The target is the DNA repair protein RecO from Bacillaceae.

Target sequence: MLEKVKGIVLKTQEYGETHKIVTLFGEQTGKITAIARGANKPRSKMTAITQPFIYAENFLYLNARGLSTLQQGDVIDSFRGIREDIIKTAYAAYIAELTDKIMERHEADAFLFKQLYLTLKEYLRVKNQQFRL

Starting binder sequence: SVRRRMRRIVRLIRRDDFDREEFDEEFRLFKRDMREEARERADDGDDDLEEILAEVDIAMDFMYDFLLRYAAYRSR

In silico complex, binder last:
Amino acid sequence: MLEKVKGIVLKTQEYGETHKIVTLFGEQTGKITAIARGANKPRSKMTAITQPFIYAENFLYLNARGLSTLQQGDVIDSFRGIREDIIKTAYAAYIAELTDKIMERHEADAFLFKQLYLTLKEYLRVKNQQFRL
Amino acid sequence: SVRRRMRRIVRLIRRDDFDREEFDEEFRLFKRDMREEARERADDGDDDLEEILAEVDIAMDFMYDFLLRYAAYRSR
Repeated sequence: MLEKVKGIVLKTQEYGETHKIVTLFGEQTGKITAIARGANKPRSKMTAITQPFIYAENFLYLNARGLSTLQQGDVIDSFRGIREDIIKTAYAAYIAELTDKIMERHEADAFLFKQLYLTLKEYLRVKNQQFRL
Repeated sequence: SVRRRMRRIVRLIRRDDFDREEFDEEFRLFKRDMREEARERADDGDDDLEEILAEVDIAMDFMYDFLLRYAAYRSR
């Protein structure tokens, strides 16, 4: 019932006053849409794992016919270098949106997952301003 | 617009009969629209336009490579 899914958050949206809906790309599951109850509350324990581009081990109640429920998770990689740069954050959002739109259904795609992960890892390491004089 | 170009790129990538020439032309237009959006944003702020456009070009190279790797994979 409670399933463990390693995945990257592709996008988030507020839902009501205190919740978020998270679109998650699971390495072994494909795309999952889940509600994270209370994730938008101040000091929520869910804050870290409900941010765009967070790679985490997520614990969910999966619902094949609708909205799954994200209960908790443990961060594997936050891609901090991207988050600290507002320009990189914007373009990482475009890469995630492209990934979300390419994926039509709840089907695993190990190649696409690896390519997304590697793209984010390499992008966070590029230091444009180090080479401009 | 950037969003409309993105939808066009997605449609081309998802087709069974991927056409590299059509993709390259649409991606060129996508990059143009992204640079225009970045230029408009710089006009509203104090940021260095040359630095901003360099960041756009880097990011677009990552997007281009990402999309082409996926397209090549799907053709198998």

All structures and outcomes here are computed predictions, and no binding has been measured.

Step 1. What does R14D+A59K, in the binder's first and third helices, do to the starting design?

Result: The predicted effect is strongly negative, so the starting design remains the parent, the design on which the next step builds. Binder Arg14 normally forms a salt bridge with target Glu104, and Ala59 sits against target Tyr91 and Tyr123. The mutant cannot be placed reliably on RecO. Aspartate may repel Glu104, and a long, charged lysine may not fit beside the tyrosines.

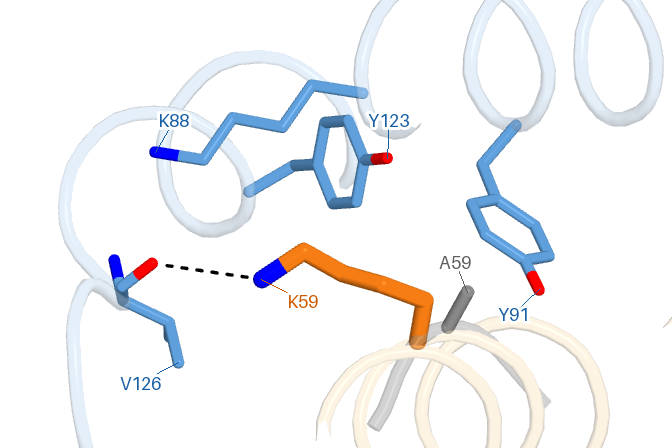
A59K near target Tyr91 and Tyr123, with the old side chain in gray, the new one in orange and target residues in blue. Throughout, dashed lines are the polar contacts of just the one model drawn; the text follows the consensus of the predictions, so the two can differ.

Step 2. How does S1G+Y73H, at opposite ends of the binder, compare with the parent?

Result: The two are about level by the score, and the parent stays. Neither serine nor glycine at position 1 keeps a contact with RecO. In helix 3, His73 rests on target Phe111 as Tyr73 does, suggesting that a smaller ring suffices.

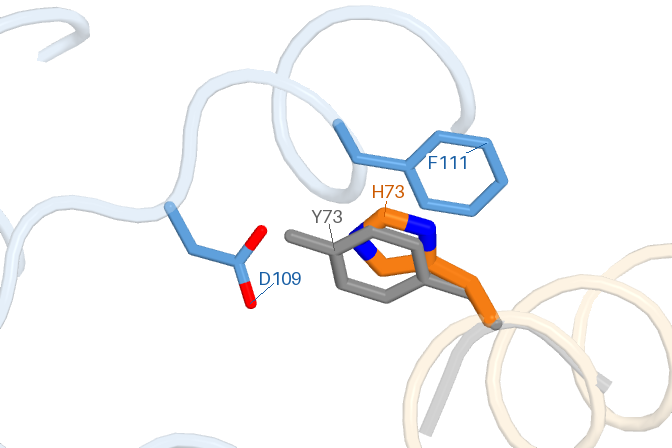
Y73H beside target Asp109 and Phe111.

Step 3. What happens with M6L+E50R, in helices 1 and 3?

Result: This is a poorer predicted binder and is set aside. Binder Met6 lies across target Tyr94, Glu97 and Leu98, whereas Leu6 misses Glu97. Branched leucine may follow this surface less well than flexible methionine. Position 50 has no stable contact with RecO in either form, but its charge reversal could also contribute.

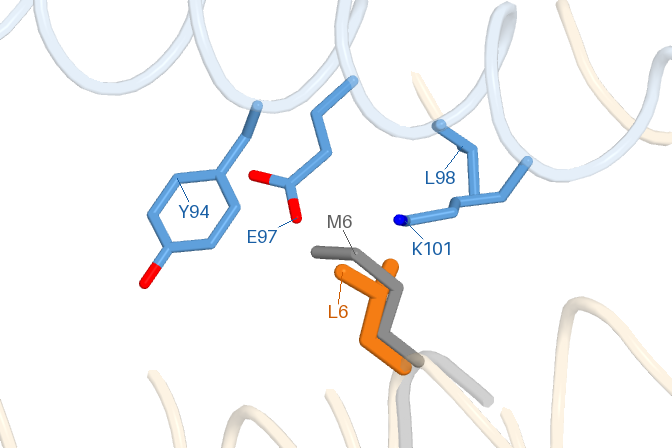
M6L among target Tyr94, Glu97, Leu98 and Lys101.

Step 4. How does R3Q+E51I, which removes a charge from each of helices 1 and 3, fare?

Result: It is expected to enhance affinity, and both mutations enter the parent. Binder Arg3's salt bridge with target Glu97 gives way to glancing contact by Gln3. Where Glu51 only brushes target Asn128, Ile51 settles against target Gln129 and Gln130. Binder Ile52 also gains target Ile87, and binder Glu55 and Ile58 reach Gln129. This broader packing may outweigh the lost salt bridge, though neither mutation is tested alone.

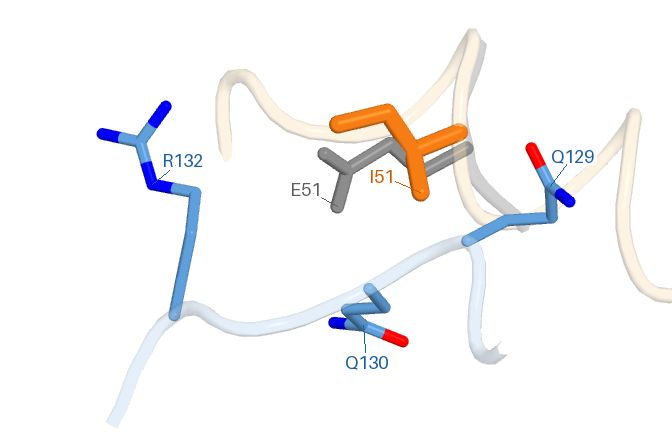
E51I next to target Gln129, Gln130 and Arg132.

Step 5. What follows from M63I+Y73H, both in helix 3?

Result: The mutant is superior by the score and becomes the parent. Binder Met63 touches target Tyr91, Tyr94, Ile95 and Leu98, while Ile63 keeps only Ile95. His73 preserves the contact with target Phe111. The contacts alone do not explain the gain. Step 2 hints that Y73H matters little, and compact isoleucine might let the helix seat more comfortably, but M63I is not isolated.

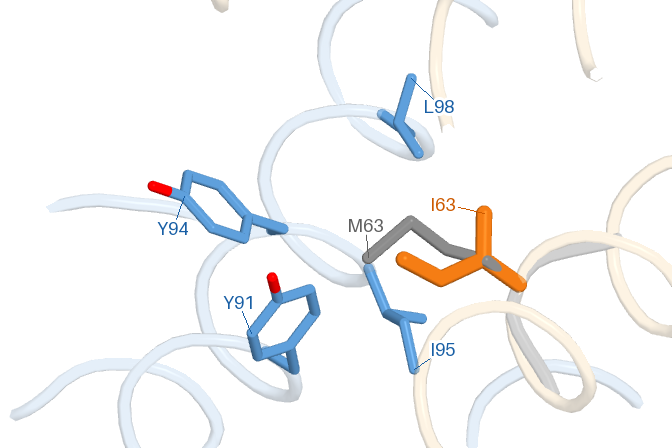
M63I facing target Tyr91, Tyr94, Ile95 and Leu98.

Step 6. What is the effect of R14K+F66Y, in helices 1 and 3?

Result: Predicted affinity is about the same, and the parent is kept. Like arginine, Lys14 hydrogen-bonds to the backbone of target Ile102 and pairs with target Glu104. Tyr66 keeps phenylalanine's place among target Ile95, Leu112, Gln115, Leu116 and Thr119, adding a hydrogen bond to Thr99. Binder Glu55 and Ile58 lose target Gln129, which may offset that bond.

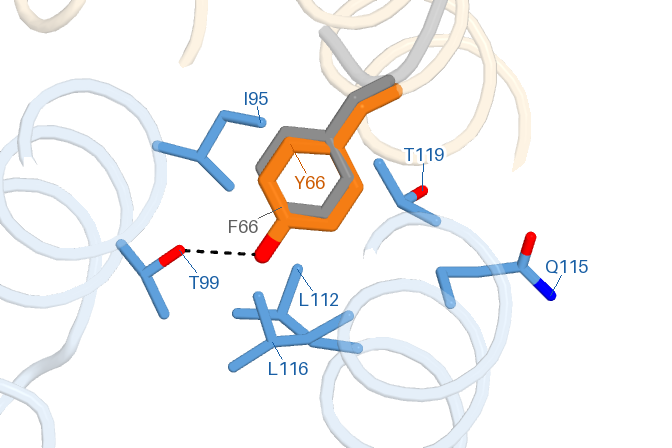
F66Y surrounded by target Ile95, Thr99, Leu112, Gln115, Leu116 and Thr119.

Step 7. Where does E55Q+F66Y, within helix 3, leave the design?

Result: The calculation has no real preference, so neither mutation is adopted. Gln55 removes a negative charge close to target Asp85, stays on target Ile87 and trades target Gln129 for Phe131. Tyr66 again bonds to target Thr99, and binder Arg69 bonds to target Gln115 and Thr119. Losses may balance these gains: binder Gln3 and Met6 let go of target Lys101, and Ile51 of target Gln130.

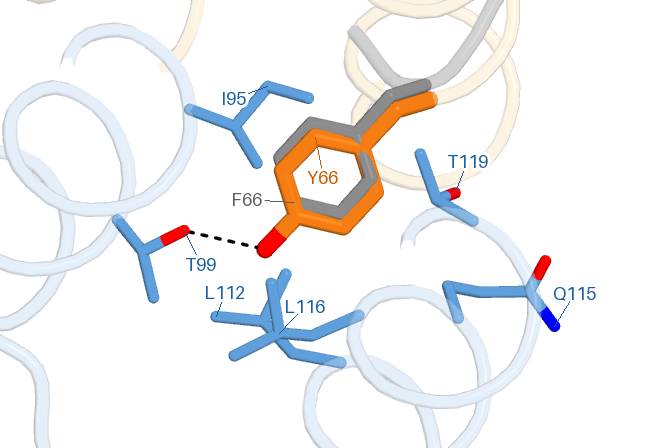
F66Y with target Thr99, Gln115, Thr119 and their neighbors.

Step 8. What comes of E55Q+D65N, which turns two acids of helix 3 into amides?

Result: The predicted effect is neutral, and the parent carries on. Gln55 still meets target Ile87, but it and binder Ile58 lose target Gln129, while Ile51 loses target Gln130. Position 65 makes no lasting contact either way. Relieving the like-charge pairing with target Asp85 seems to bring little net benefit.

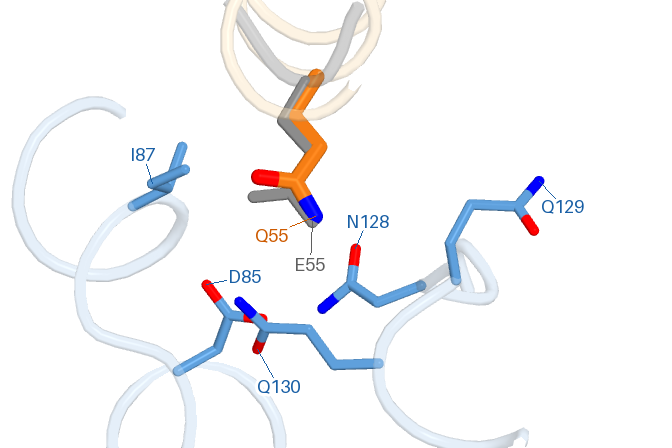
E55Q near target Asp85, Ile87 and Gln129.

Step 9. How does the binder respond to F62L+F66Y, a turn apart in helix 3?

Result: It is an about equally good predicted binder, and the parent is retained. Leu62 keeps target Glu122 and Tyr123 but, unlike phenylalanine, falls short of Val126. Binder Tyr66, Arg69 and Tyr70 gain hydrogen bonds to RecO, while some contacts with target Lys101 and Ile87 disappear. In none of these pairings does Tyr66's bond to target Thr99 bring a net gain, perhaps because burying a hydroxyl costs about as much as the bond returns.

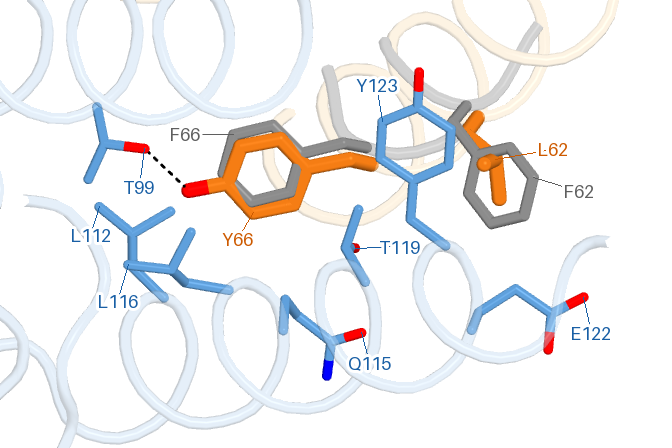
F62L+F66Y beside target Thr99, Thr119, Glu122 and Tyr123.

Step 10. What does V10R+I13T do in helix 1?

Result: The pair is heavily disfavored by the calculation and is dropped. In the parent, binder Val10 and Ile13 cover target Ile102, and Val10 also meets target Lys101. No dependable binding arrangement emerges for the mutant. Arginine plausibly brings bulk and positive charge too near Lys101, while threonine offers Ile102 less nonpolar surface.

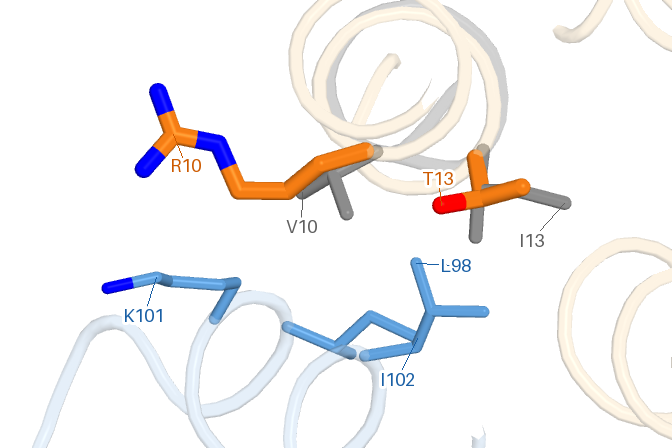
V10R+I13T near target Leu98, Lys101 and Ile102.

Step 11. How does I63F+L67F, placing two rings in helix 3, turn out?

Result: It is expected to reduce affinity greatly, and the parent stands. Binder Ile63 rests on target Ile95, and Leu67 only grazes target Leu98 and Ile102. The mutant's position on RecO is too uncertain to read contacts from. Although this surface is hydrophobic, it may lack room for the rigid rings.

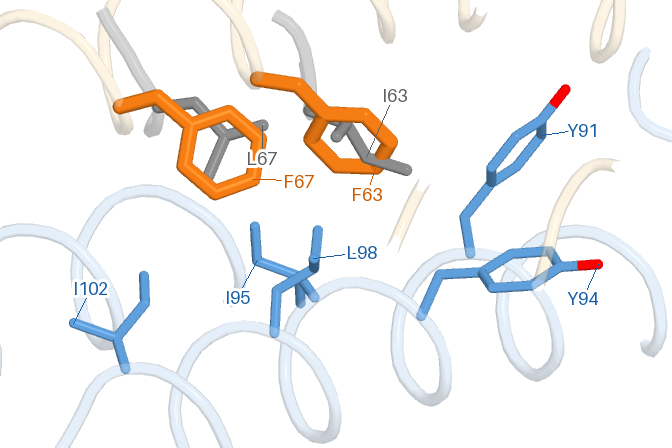
I63F+L67F opposite target Tyr91, Tyr94, Ile95, Leu98 and Ile102.

Step 12. What about R14N+E55P, in helices 1 and 3?

Result: Little changes by the score, and the parent is unchanged. Asn14 keeps the hydrogen bond to target Ile102's backbone but loses the packing there and the salt bridge to target Glu104. Pro55 touches target Ile87 without putting a charge near Asp85. Elsewhere, binder Leu67 and Tyr70 gain contacts while Ile13, Ile52 and Ile58 lose some. The salt bridge appears dispensable here, and position 55 seems to tolerate even proline, which usually strains a helix.

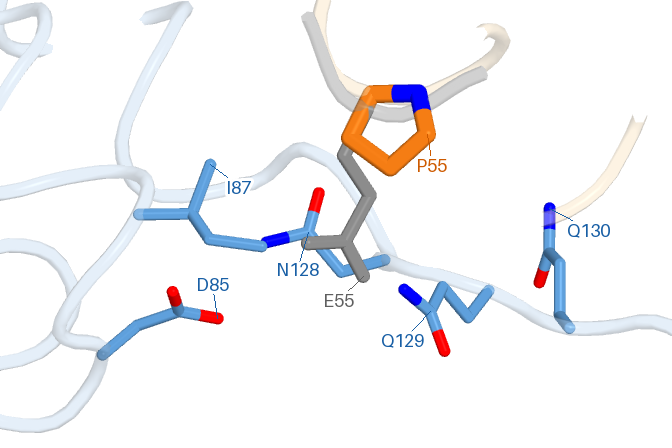
E55P beside target Asp85, Ile87 and Gln129.

Step 13. What is the outcome of L67M+Y70M, late in helix 3?

Result: The mutant is a much poorer predicted binder and is discarded. Met67 engages target Leu98 more fully than leucine does, and Met70 keeps tyrosine's partners, target Ile102 and Leu112. Binder His73 gains a hydrogen bond to target Asp109, while Gln3 loses its bonds to target Glu97 and Lys101. These changes hardly explain so large a drop. Flexible methionines may support the interface less firmly than leucine and an aromatic ring.

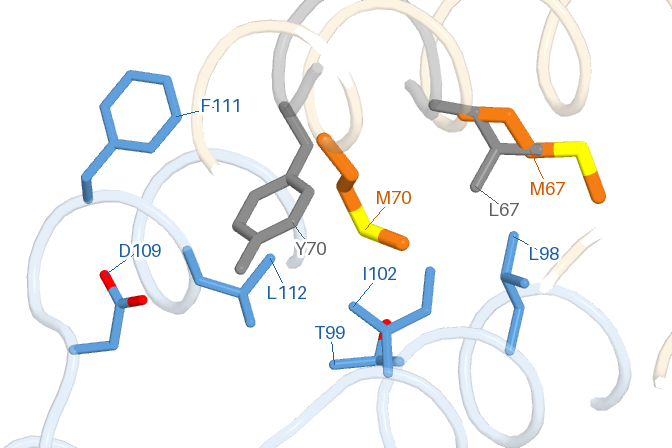
L67M+Y70M near target Leu98, Ile102, Asp109 and Leu112.

Step 14. How does I63F+R69K, also in helix 3, compare?

Result: It is far inferior by the score, so the parent remains. Phe63 reaches beyond target Ile95 to Tyr91, Tyr94 and Leu98, and Lys69, like arginine, only skims RecO. However, binder Gln3, Ile52 and Phe66 lose contacts with target Lys101, Ile87 and Thr119, respectively. Together with step 11, this suggests that a ring at 63 touches more of RecO at the expense of the overall fit, though R69K may contribute.

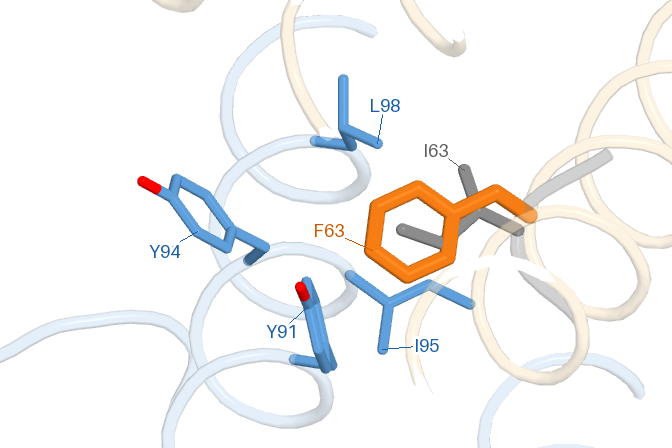
I63F against target Tyr91, Tyr94, Ile95 and Leu98.

Step 15. What does R14K+I52M, in helices 1 and 3, bring?

Result: No appreciable change in affinity is expected, and neither mutation is carried forward. Lys14 again reproduces arginine's contacts. Met52 gives up isoleucine's hold on target Ile87, but binder Glu55 bonds to the backbone of target Gln129, and Phe62 and Leu67 pick up target Thr119 and Leu98, respectively. These additions may compensate.

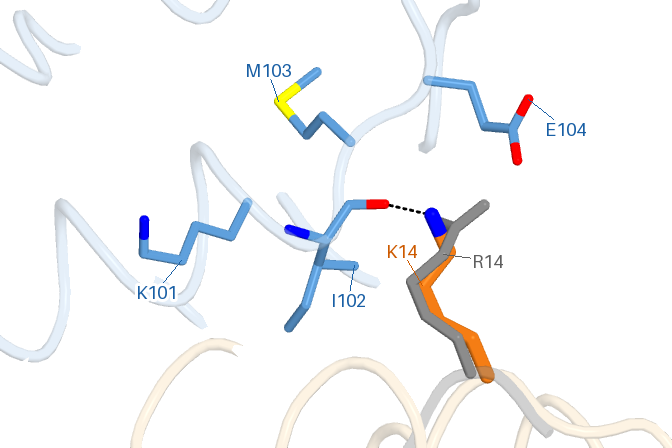
R14K alongside target Lys101, Ile102, Met103 and Glu104.

Step 16. What happens with V2Y+H73F, near the two ends of the binder?

Result: The predicted effect is negative, and the pair is left behind. Tyr2 lies on target Tyr94 as valine does, and Phe73 replaces histidine on target Phe111. Binder Arg69 gains hydrogen bonds to target Gln115 and Thr119, while Ile52 loses target Ile87. The larger side chains find no new partners, and the contacts give no clear reason for the decline.

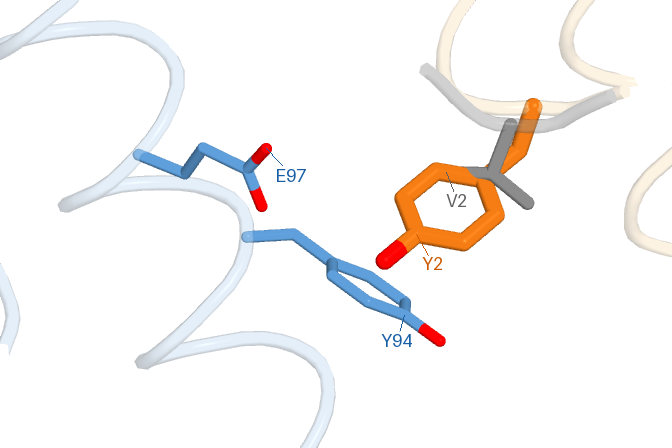
V2Y next to target Tyr94 and Glu97.

Step 17. How does A54Y+F62Q, along helix 3, fare?

Result: The calculation disfavors it, and the parent is kept. Tyr54 touches target Gln129 as alanine does, but binder Glu55 and Ile58 lose that residue. Gln62 retains target Tyr123 and gives up Glu122 and Val126. Since leucine is tolerated in step 9, position 62 may need a hydrophobic side chain more than a ring, although the bulk of Tyr54 could also be responsible.

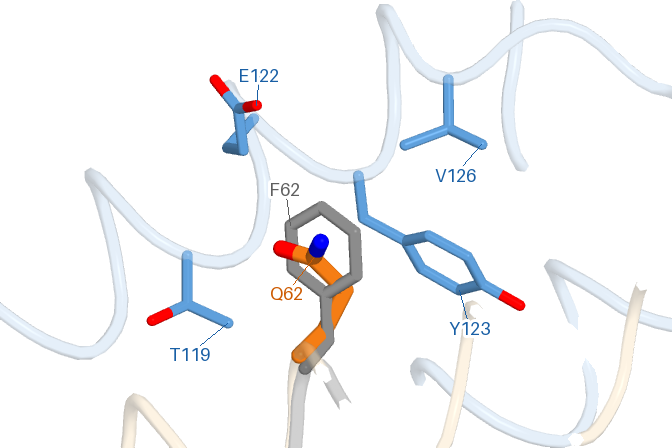
F62Q among target Thr119, Glu122, Tyr123 and Val126.

Step 18. What is the effect of F66W+L67A, at adjacent positions in helix 3?

Result: A large reduction in affinity is predicted, and the mutant is not kept. Trp66 loses phenylalanine's contacts with target Ile95 and Leu116 and meets target Leu98, Thr99 and Ile102 instead, with a backbone hydrogen bond to Gln115. Ala67 merely brushes target Gln115, leaving Leu98 and Ile102. Binder Ile52 and Met60 come away from target Ile87 and Tyr91, suggesting that the larger ring, its smaller neighbor or both shift the helix.

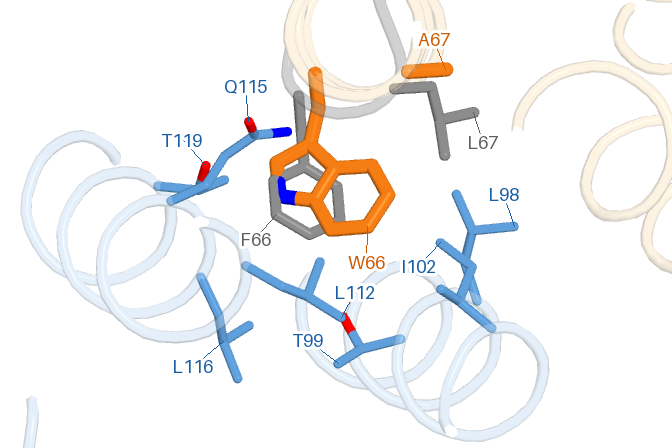
F66W+L67A with target Leu98, Thr99, Ile102, Gln115 and Leu116.

The best design overall is the parent formed in step 5. It carries R3Q+E51I+M63I+Y73H and is a far better predicted binder than the start, with a confidently modelled interface.

Final binder sequence: SVQRRMRRIVRLIRRDDFDREEFDEEFRLFKRDMREEARERADDGDDDLEIILAEVDIAMDFIYDFLLRYAAHRSR

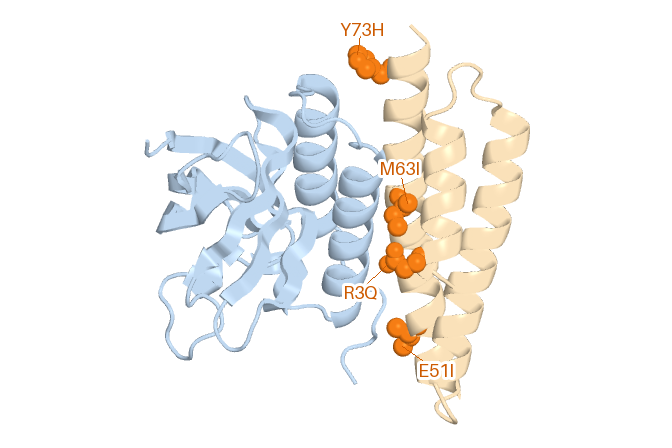
The whole final complex, with RecO in pale blue, the binder in pale orange and the side chains that differ from the start as orange spheres.

The predictions favor a binder that covers RecO's hydrophobic helical surface with closely fitting side chains. Binder helix 3 supplies small Ala59 against target Tyr91 and Tyr123, compact Ile63 on target Ile95, and phenylalanine or leucine at 62. Phenylalanine or tyrosine suits position 66, among target Ile95, Leu112 and Leu116, with binder Leu67 and Tyr70 retained nearby. From helix 1, nonpolar Met6, Val10 and Ile13 cover the stretch from target Tyr94 to Ile102.

At the edges, the calculation favors Gln3 together with Ile51: in the final model, the first hydrogen-bonds to target Glu97 and Lys101, and the second lies against target Gln129 and Gln130. Binder position 14 accepts arginine, lysine or asparagine, each able to donate a hydrogen bond to target Ile102's backbone. Position 55 is permissive, and 73 takes histidine or tyrosine.

Because the mutations come in pairs, what to avoid is inferred. The predictions argue against charged or polar replacements at binder positions 10, 13, 59 and 62, an acid at 14, phenylalanine at 63, tryptophan at 66 with alanine at 67, and methionines at 67 and 70 together. Against this target, the fit of the hydrophobic core appears to matter more for predicted affinity than extra contacts or hydrogen bonds.